Biochemist: The target is a Sphingobacterium protein containing a 5'-nucleotidase C-terminal domain.

Its sequence is: MNNSIVEDTAISNYINPYRTQLEAKMNEVIGISTENMIHNRNLPESLLSNFFVDAMMGIGRKIDPEVDFSMATKDGIRSNIKAGDITVGTIFEFMPFENLFVVLELKGSDVLRLADFIAESNGQPIGNAQILIKDKKLQDFKIAGKNIDPNKTYKLITYDFIANGGDHVRGLENPVKKTTSTQLVREGLIDYIQGISKSGKKIESKLDGRVKIIQ

The starting minibinder is: MTAKQLFAYKFVIEKRVETTKKGSKGYKRYKKAFKLYRKLFSDSSFFEDTPENLKLLKKLKKAFKKFMQ

This is the structural model for those sequences.
């Protein structure tokens, strides 16, 4: 199907008066990446996925300072971030969805159910957490390097699609508390990147083995 | 549909609402158009050209035209 070529003439006429403004906004540089951040769904971990969930940790701790860990799904990442200029348009391509940040307070037993899902799916992006997987089965899961106590609660920053069971995520159905932010994920990412840039720094990411599959 | 097309809809809707009085017929049209926009783009599967997504896109285009009149 060729939906980009058969755009409705009336739609085009309503959009055209705004084209200069929207292109200026789309092309607005908000930061600089030091490296190509490439997402590969077949790998357990990537620079791009780690950047995303680490950014979510920073954003999440502004919403609730006691956030323990972050999670996204590989399917939520829709485009790469190349070395060089990062624009508003870059982030729209990276995360085009209208999702809101959500903080979930979860029993440790439900955190372990989430970890089982992550293992069964051969890894998902996680921040401030580490998982060891063998044959799609959970071998170990830690938050901030510590084992999970099934009877304690832990605070997760994620987004509404995931919190509602999107992408088949399990374990999030019965939170002790759920707080939905008014902030879009995309808006939070833009603000996060701009904050780094205002401090004179560039965007970086790292591989640290947080999602590991063993044979 | 592309992320640039999504951005164009969102940007124009949000700019037009700046001059739309709350409680007006135009504001009700804004809410309908924006709700359809959000529904279409709240799910990671929405970039697929399924019959459901194409129908929703058609509804969004119609609501957008009414809002912009």
């Amino acid at each position: 199907m060729n939906n980009s070529i058969v755009e409705d003439t009336a739609i085009s006429n309503y959009i055209n008066p705004y084209r200069t403004q929207l292109e200026a906004k789309m092309n607005e540089v908000i930061g600089i990446s030091t490296e190509n951040m490439i997402h590969n769904r077949n790998l357990p971990e990537s620079l791009l996925s780690n950047f995303f969930v680490d950014a979510m940790m920073g954003i999440g701790r502004k919403i609730d300072p006691e956030v323990d860990f972050s999670m996204a799904t590989k399917d939520g990442i829709r485009s790469n971030i190349k070395a060089g200029d990062i624009t508003v348009g870059t982030i729209f391509e990276f995360m085009p969805f209208e999702n809101l940040f959500v903080v979930l307070e979860l029993k440790g037993s439900d955190v372990l159910r989430l970890a089982d899902f992550i293992a069964e799916s051969n890894g998902q992006p996680i921040g401030n957490a580490q998982i060891l997987i063998k044959d799609k089965k959970l071998q170990d899961f830690k938050i901030a390097g510590k084992n999970i106590d099934p009877n304690k609660t832990y605070k997760l920053i994620t987004y509404d699609f995931i919190a509602n069971g999107g992408d088949h995520v399990r374990g999030l159905e019965n939170p002790v508390k759920k707080t939905t932010s008014t902030q879009l994920v995309r808006e939070g990412l833009i603000d996060y990147i701009q904050g780094i840039s205002k401090s004179g720094k560039k965007i970086e990411s790292k591989l640290d083995g947080r999602v590991k599959i063993i044979q | 549909m592309t992320a640039k097309q999504l951005f164009a809809y969102k940007f124009v809707i949000e700019k037009r609402v700046e001059t739309t009085k709350k409680g007006s017929k135009g504001y009700k049209r804004y809410k309908k158009a924006f709700k359809l926009y959000r529904k279409l783009f709240s799910d990671s599967s929405f970039f697929e050209d399924t019959p459901e997504n194409l129908k929703l896109l058609k509804k969004l285009k119609k609501a957008f035209k009414k809002f912009m009149q």

Where is the site?

Structural biologist: It spans a helical surface including target Ile11, Tyr14, Ile15, Tyr18, Leu22 and Phe92, and a loop from Pro96 to Asn99. The structures and outcomes here are all model predictions, so experiments might show something different.

Biochemist: The first step changes binder lysine 4 to threonine and aspartate 43 to lysine. What does that do to affinity?

Structural biologist: Lys4, in helix 1, grazes target Met26 and Glu93, while loop residue Asp43 rests against target Phe161. Predicted affinity stays about level, so the start remains the running best. Thr4 keeps the same light contacts, and Lys43 only brushes target Phe97, suggesting that Asp43's contact is dispensable.

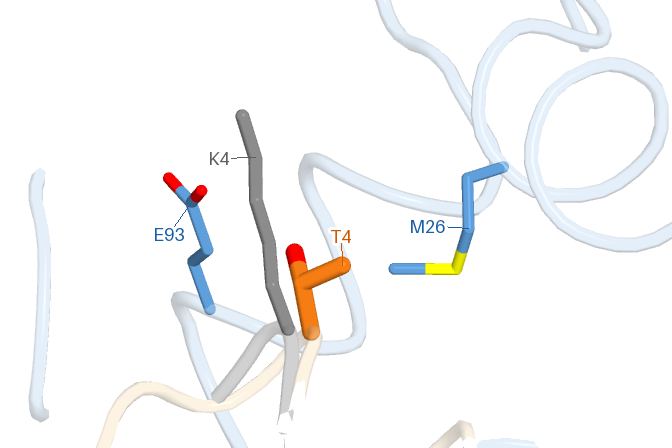
Lysine 4 to threonine near target Met26 and Glu93, with the old side chain gray, the new orange and target residues blue. These views use one predicted model apiece and draw its polar contacts as dashes; the description keeps to bonds found in a majority of the models.

Biochemist: Would alanine 8 to methionine with methionine 68 to tyrosine improve the binder?

Structural biologist: Ala8, in helix 1, meets target Ile15, and Met68, in helix 3, meets target Tyr14 and Tyr18. Probably not; predicted binding is far worse. No reliable pose emerges. The larger side chains may crowd the interface, but neither can be singled out.

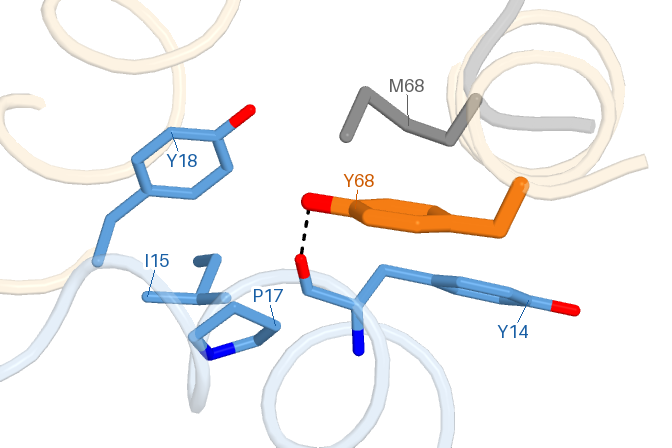
Methionine 68 to tyrosine, with target Tyr14, Ile15 and Tyr18.

Biochemist: Suppose I claim that lysine 4 to glutamine beats the running best. Do you agree?

Structural biologist: Lys4 again has only its glancing contacts with target Met26 and Glu93. I disagree; it is predicted to bind worse. Gln4 skims only Met26, and binder Val12 shifts from target Ile15 and Tyr18 to Tyr14. The local contacts don't explain why.

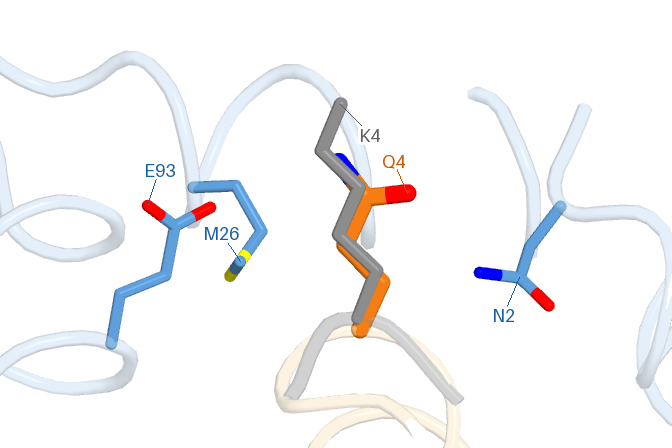
Lysine 4 to glutamine, with target Asn2, Met26 and Glu93.

Biochemist: Were the binder to carry phenylalanine 41 to leucine, how would it fare?

Structural biologist: Phe41, in helix 2, makes a backbone-to-backbone hydrogen bond with target Glu98. The prediction is better, making this the running best. Leu41 keeps that bond and also nestles against Glu98, so its smaller, branched side chain probably fits beside the loop more easily.

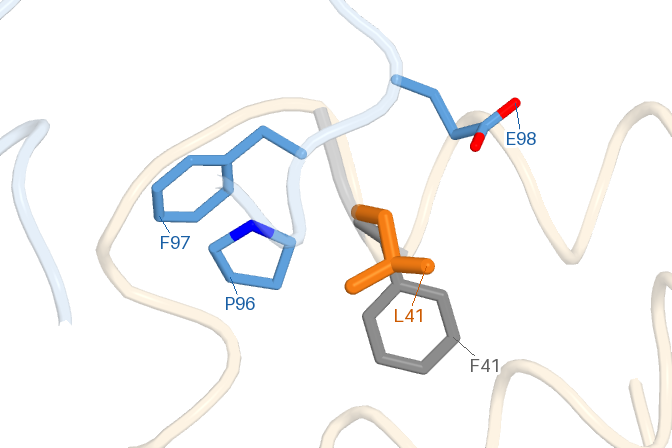
Phenylalanine 41 to leucine, with target Pro96, Phe97 and Glu98.

Biochemist: What do alanine 3 to serine and phenylalanine 7 to leucine do to affinity?

Structural biologist: In helix 1, Ala3 grazes target Phe92 and Pro96, while Phe7 lies among target Leu22, Met26 and Phe92. Predicted affinity drops sharply. Ser3 remains peripheral and Leu7 keeps the same partners, so contacts explain little. Leucine may fill that hydrophobic space less fully, though serine could share the blame.

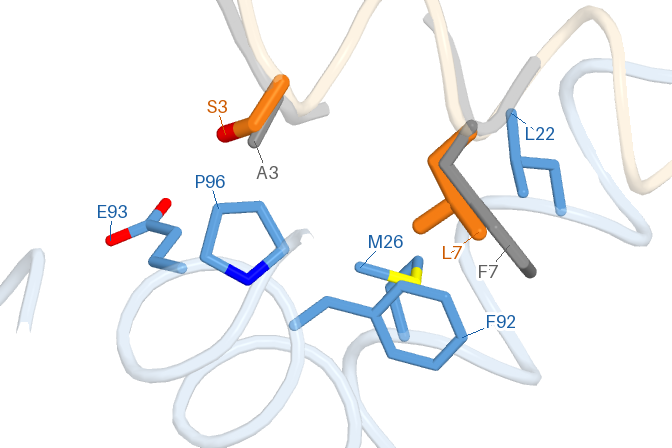
Phenylalanine 7 to leucine and alanine 3 to serine, with target Leu22, Met26 and Phe92.

Biochemist: Would glutamine 5 to tyrosine with phenylalanine 46 to tryptophan help?

Structural biologist: Gln5, in helix 1, just reaches target Asn3, and loop residue Phe46 brushes target Phe97. Probably not; the model rates it far worse. Tyr5 now leans on target Val6, and Trp46 on target Pro96 and Phe97, gains that leave the decline unexplained.

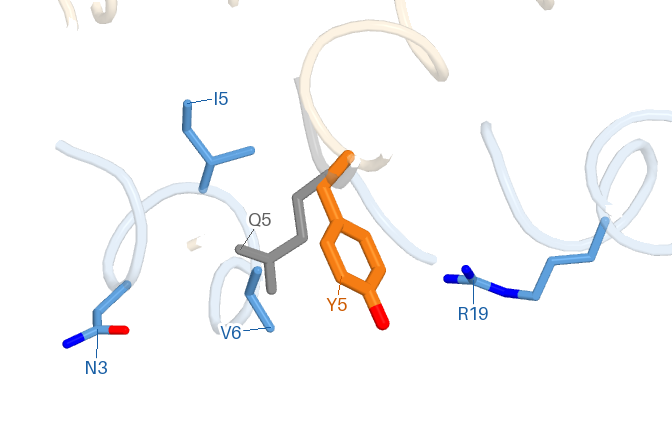
Glutamine 5 to tyrosine, with target Asn3 and Val6.

Biochemist: Alanine 3 to arginine with valine 12 to alanine makes a better binder. Agree or disagree?

Structural biologist: Ala3 sits at the edge of target Phe92 and Pro96, and Val12, further along helix 1, contacts target Ile15 and Tyr18. Disagree; computed binding is much worse. The binder cannot be placed with confidence. Arginine might crowd its corner, or alanine might leave a hydrophobic gap.

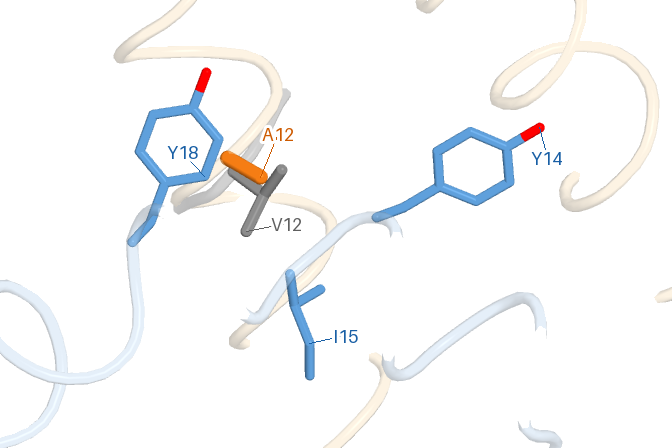
Valine 12 to alanine, with target Tyr14, Ile15 and Tyr18.

Biochemist: How would the binder fare with arginine 38 to asparagine and glutamine 69 to methionine?

Structural biologist: Arg38, in helix 2, lies against target Glu98, and terminal Gln69 skims target Tyr14. It is predicted to match the running best, which stays. Asn38 hardly reaches Glu98, while Met69 settles onto target Ala10, Ile11 and Tyr14, so loss and gain may cancel.

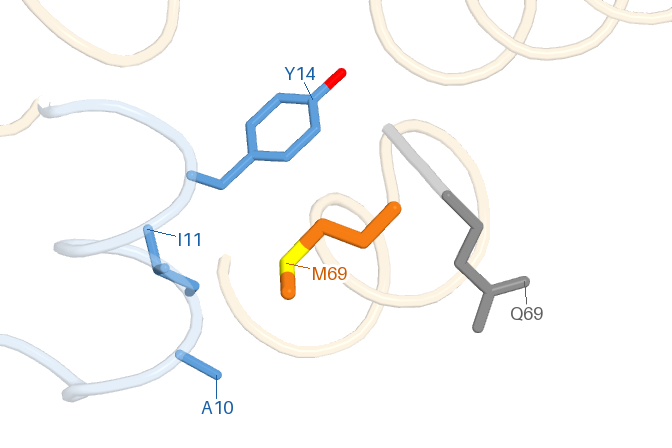
Glutamine 69 to methionine, with target Ala10, Ile11 and Tyr14.

Biochemist: What happens to affinity with arginine 16 to lysine and serine 44 to histidine?

Structural biologist: Arg16, in helix 1, grazes target Tyr18, and loop residue Ser44 touches target Phe97. Predicted affinity rises, and both mutations carry forward. Lys16 hydrogen-bonds to target Tyr14. His44 sits among target Phe97, Tyr159 and Phe161 and hydrogen-bonds to target Asn99. A polar ring plausibly suits that aromatic pocket, though either mutation could be responsible.

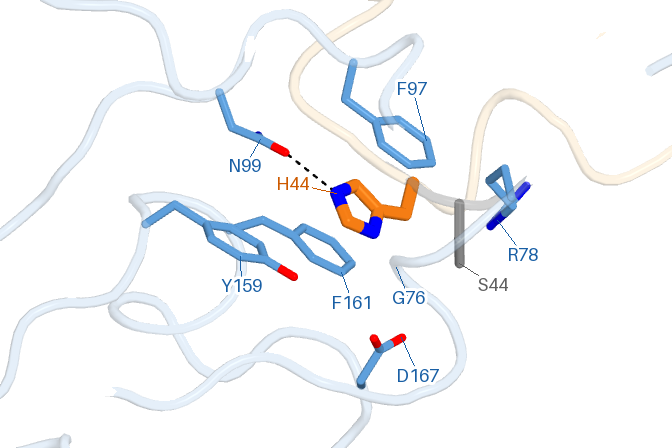
Serine 44 to histidine, with target Phe97, Asn99, Tyr159 and Phe161.

Biochemist: Would phenylalanine 11 to isoleucine with histidine 44 to asparagine be an improvement?

Structural biologist: Phe11, in helix 1, spans target Tyr18, Gln21, Leu22 and Lys25, and His44 occupies that pocket. Probably not; the prediction is far worse. Ile11 retains only Leu22. Asn44 hydrogen-bonds to target Asp167 but loses target Tyr159 and Asn99. Both replacements probably cover too little surface.

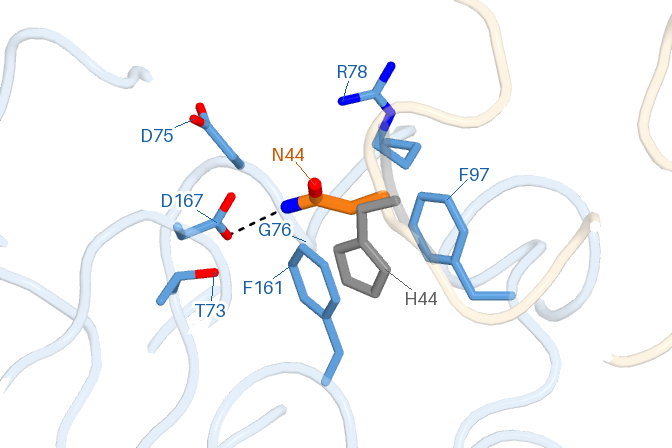
Histidine 44 to asparagine, with target Phe97, Phe161 and Asp167.

Biochemist: Alanine 3 to valine with leucine 6 to alanine beats the running best. Do you agree?

Structural biologist: In helix 1, Ala3 now contacts target Glu93, and Leu6 target Phe92. I agree; modelled binding improves, and this becomes the running best. Val3 fits against target Phe92, Glu93 and Pro96, while Ala6 largely withdraws from Phe92. Valine may fill this corner better, perhaps with alanine making room.

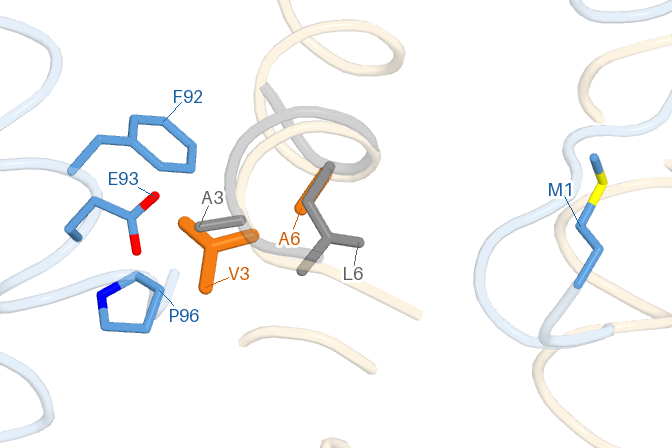
Alanine 3 to valine and leucine 6 to alanine, with target Phe92, Glu93 and Pro96.

Biochemist: Were the binder to carry tyrosine 37 to tryptophan, how would it compare?

Structural biologist: Tyr37, in helix 2, rests on target Glu98. The variant is expected to do worse. Trp37 adds a hydrogen bond to Glu98, but binder Lys61 loses its salt bridge to target Glu7, so the larger ring may shift the binder.

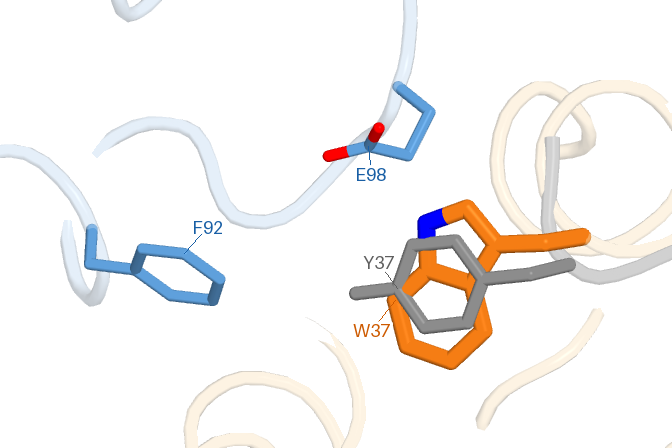
Tyrosine 37 to tryptophan, with target Phe92 and Glu98.

Biochemist: What does lysine 61 to tyrosine do to affinity?

Structural biologist: Lys61, in helix 3, forms that bridge and touches target Ile11. Predicted affinity falls. Tyr61 contacts target Ile5, Glu7 and Ile11 and hydrogen-bonds to target Asp8, but the bridge disappears, as does binder Val3's packing. Those losses probably outweigh the gains.

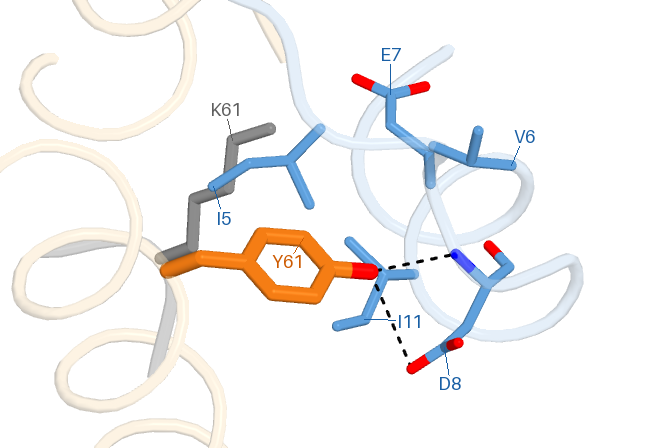
Lysine 61 to tyrosine, with target Glu7, Asp8 and Ile11.

Biochemist: Would pairing lysine 10 to threonine with lysine 61 to tyrosine improve on the running best?

Structural biologist: Lys10, in helix 1, lies against target Phe92 and forms a salt bridge with target Glu98, though near the target's like-charged Arg186. Lys61 pairs with target Glu7. Probably not; predicted binding is far worse. Tyr61 again bonds to target Asp8, while Thr10 scarcely reaches Glu98. The drop exceeds that for Tyr61 alone, suggesting that Lys10's reach and charge matter.

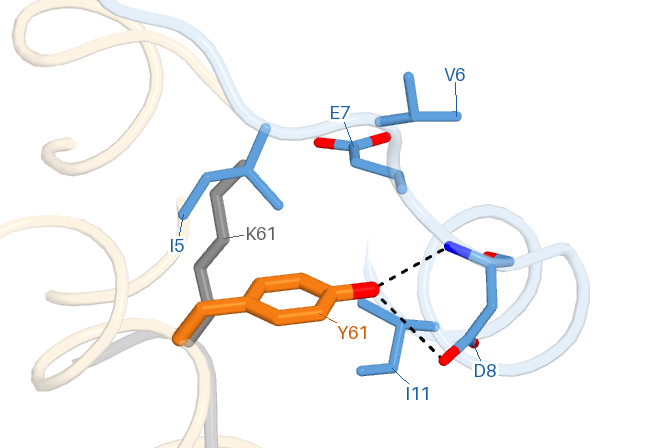
Lysine 61 to tyrosine, with target Ile5, Asp8 and Ile11.

Biochemist: Aspartate 43 to tryptophan with histidine 44 to tyrosine makes a better binder. Agree or disagree?

Structural biologist: Asp43 now only brushes target Phe97 and Phe161, while His44 fills the aromatic pocket, bonding to target Asn99 and, through its backbone, target Arg78. Disagree; the prediction is much worse. Trp43 meets Phe161, but Tyr44 keeps only Phe97. The loop may be unable to seat so much bulk.

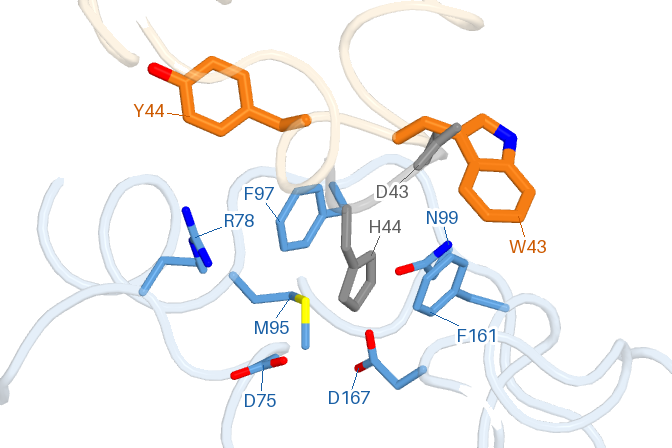
Histidine 44 to tyrosine and aspartate 43 to tryptophan, with target Phe97, Asn99 and Phe161.

Biochemist: How would the binder fare with alanine 8 to glutamate and lysine 10 to alanine?

Structural biologist: Ala8 touches target Ile15, and Lys10 engages target Phe92 and Glu98. It is expected to fare far worse. Glu8 forms a salt bridge with target Arg19, but Ala10 has no lasting contact and binder Val3 loses its packing. Removing the lysine probably hurts, and a charge beside Ile15 may too.

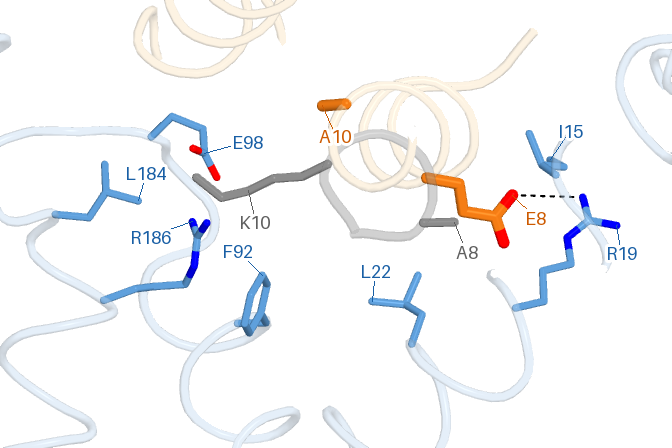
Lysine 10 to alanine and alanine 8 to glutamate, with target Ile15, Arg19, Phe92 and Glu98.

Biochemist: Which design is best overall?

Structural biologist: The one carrying Val3, Ala6, Lys16, Leu41 and His44. Its interface is confidently modelled, and it is predicted to bind far better than the start.

Its sequence is: MTVKQAFAYKFVIEKKVETTKKGSKGYKRYKKAFKLYRKLLSDHSFFEDTPENLKLLKKLKKAFKKFMQ

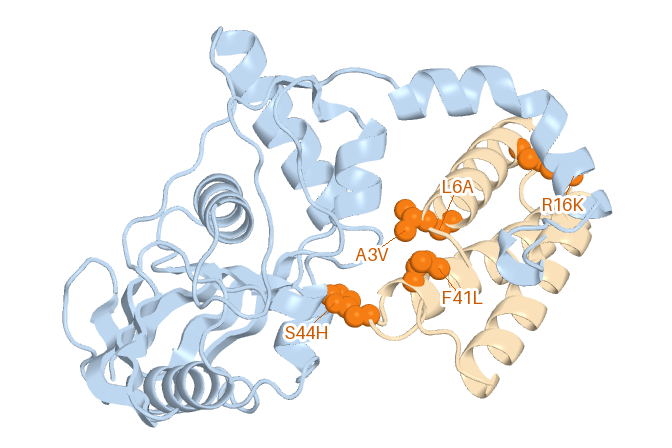
The final complex, with the target pale blue, the binder pale orange and side chains differing from the start as orange spheres.

Biochemist: What does this target want from a binder?

Structural biologist: The predictions favor a hydrophobic face on binder helix 1, with valines at 3 and 12, phenylalanines at 7 and 11 and a small residue at 8. They favor lysines at binder 10 and 61 to pair with target Glu98 and Glu7, leucine at 41 beside the target loop, and histidine at 44 in the aromatic pocket. Many of these preferences come from paired mutations, so they remain tentative. The predictions argue against trimming the hydrophobic face, giving up those salt bridges, or adding bulky aromatics at binder 37, 61 or the 43 to 46 loop, even where they make new contacts.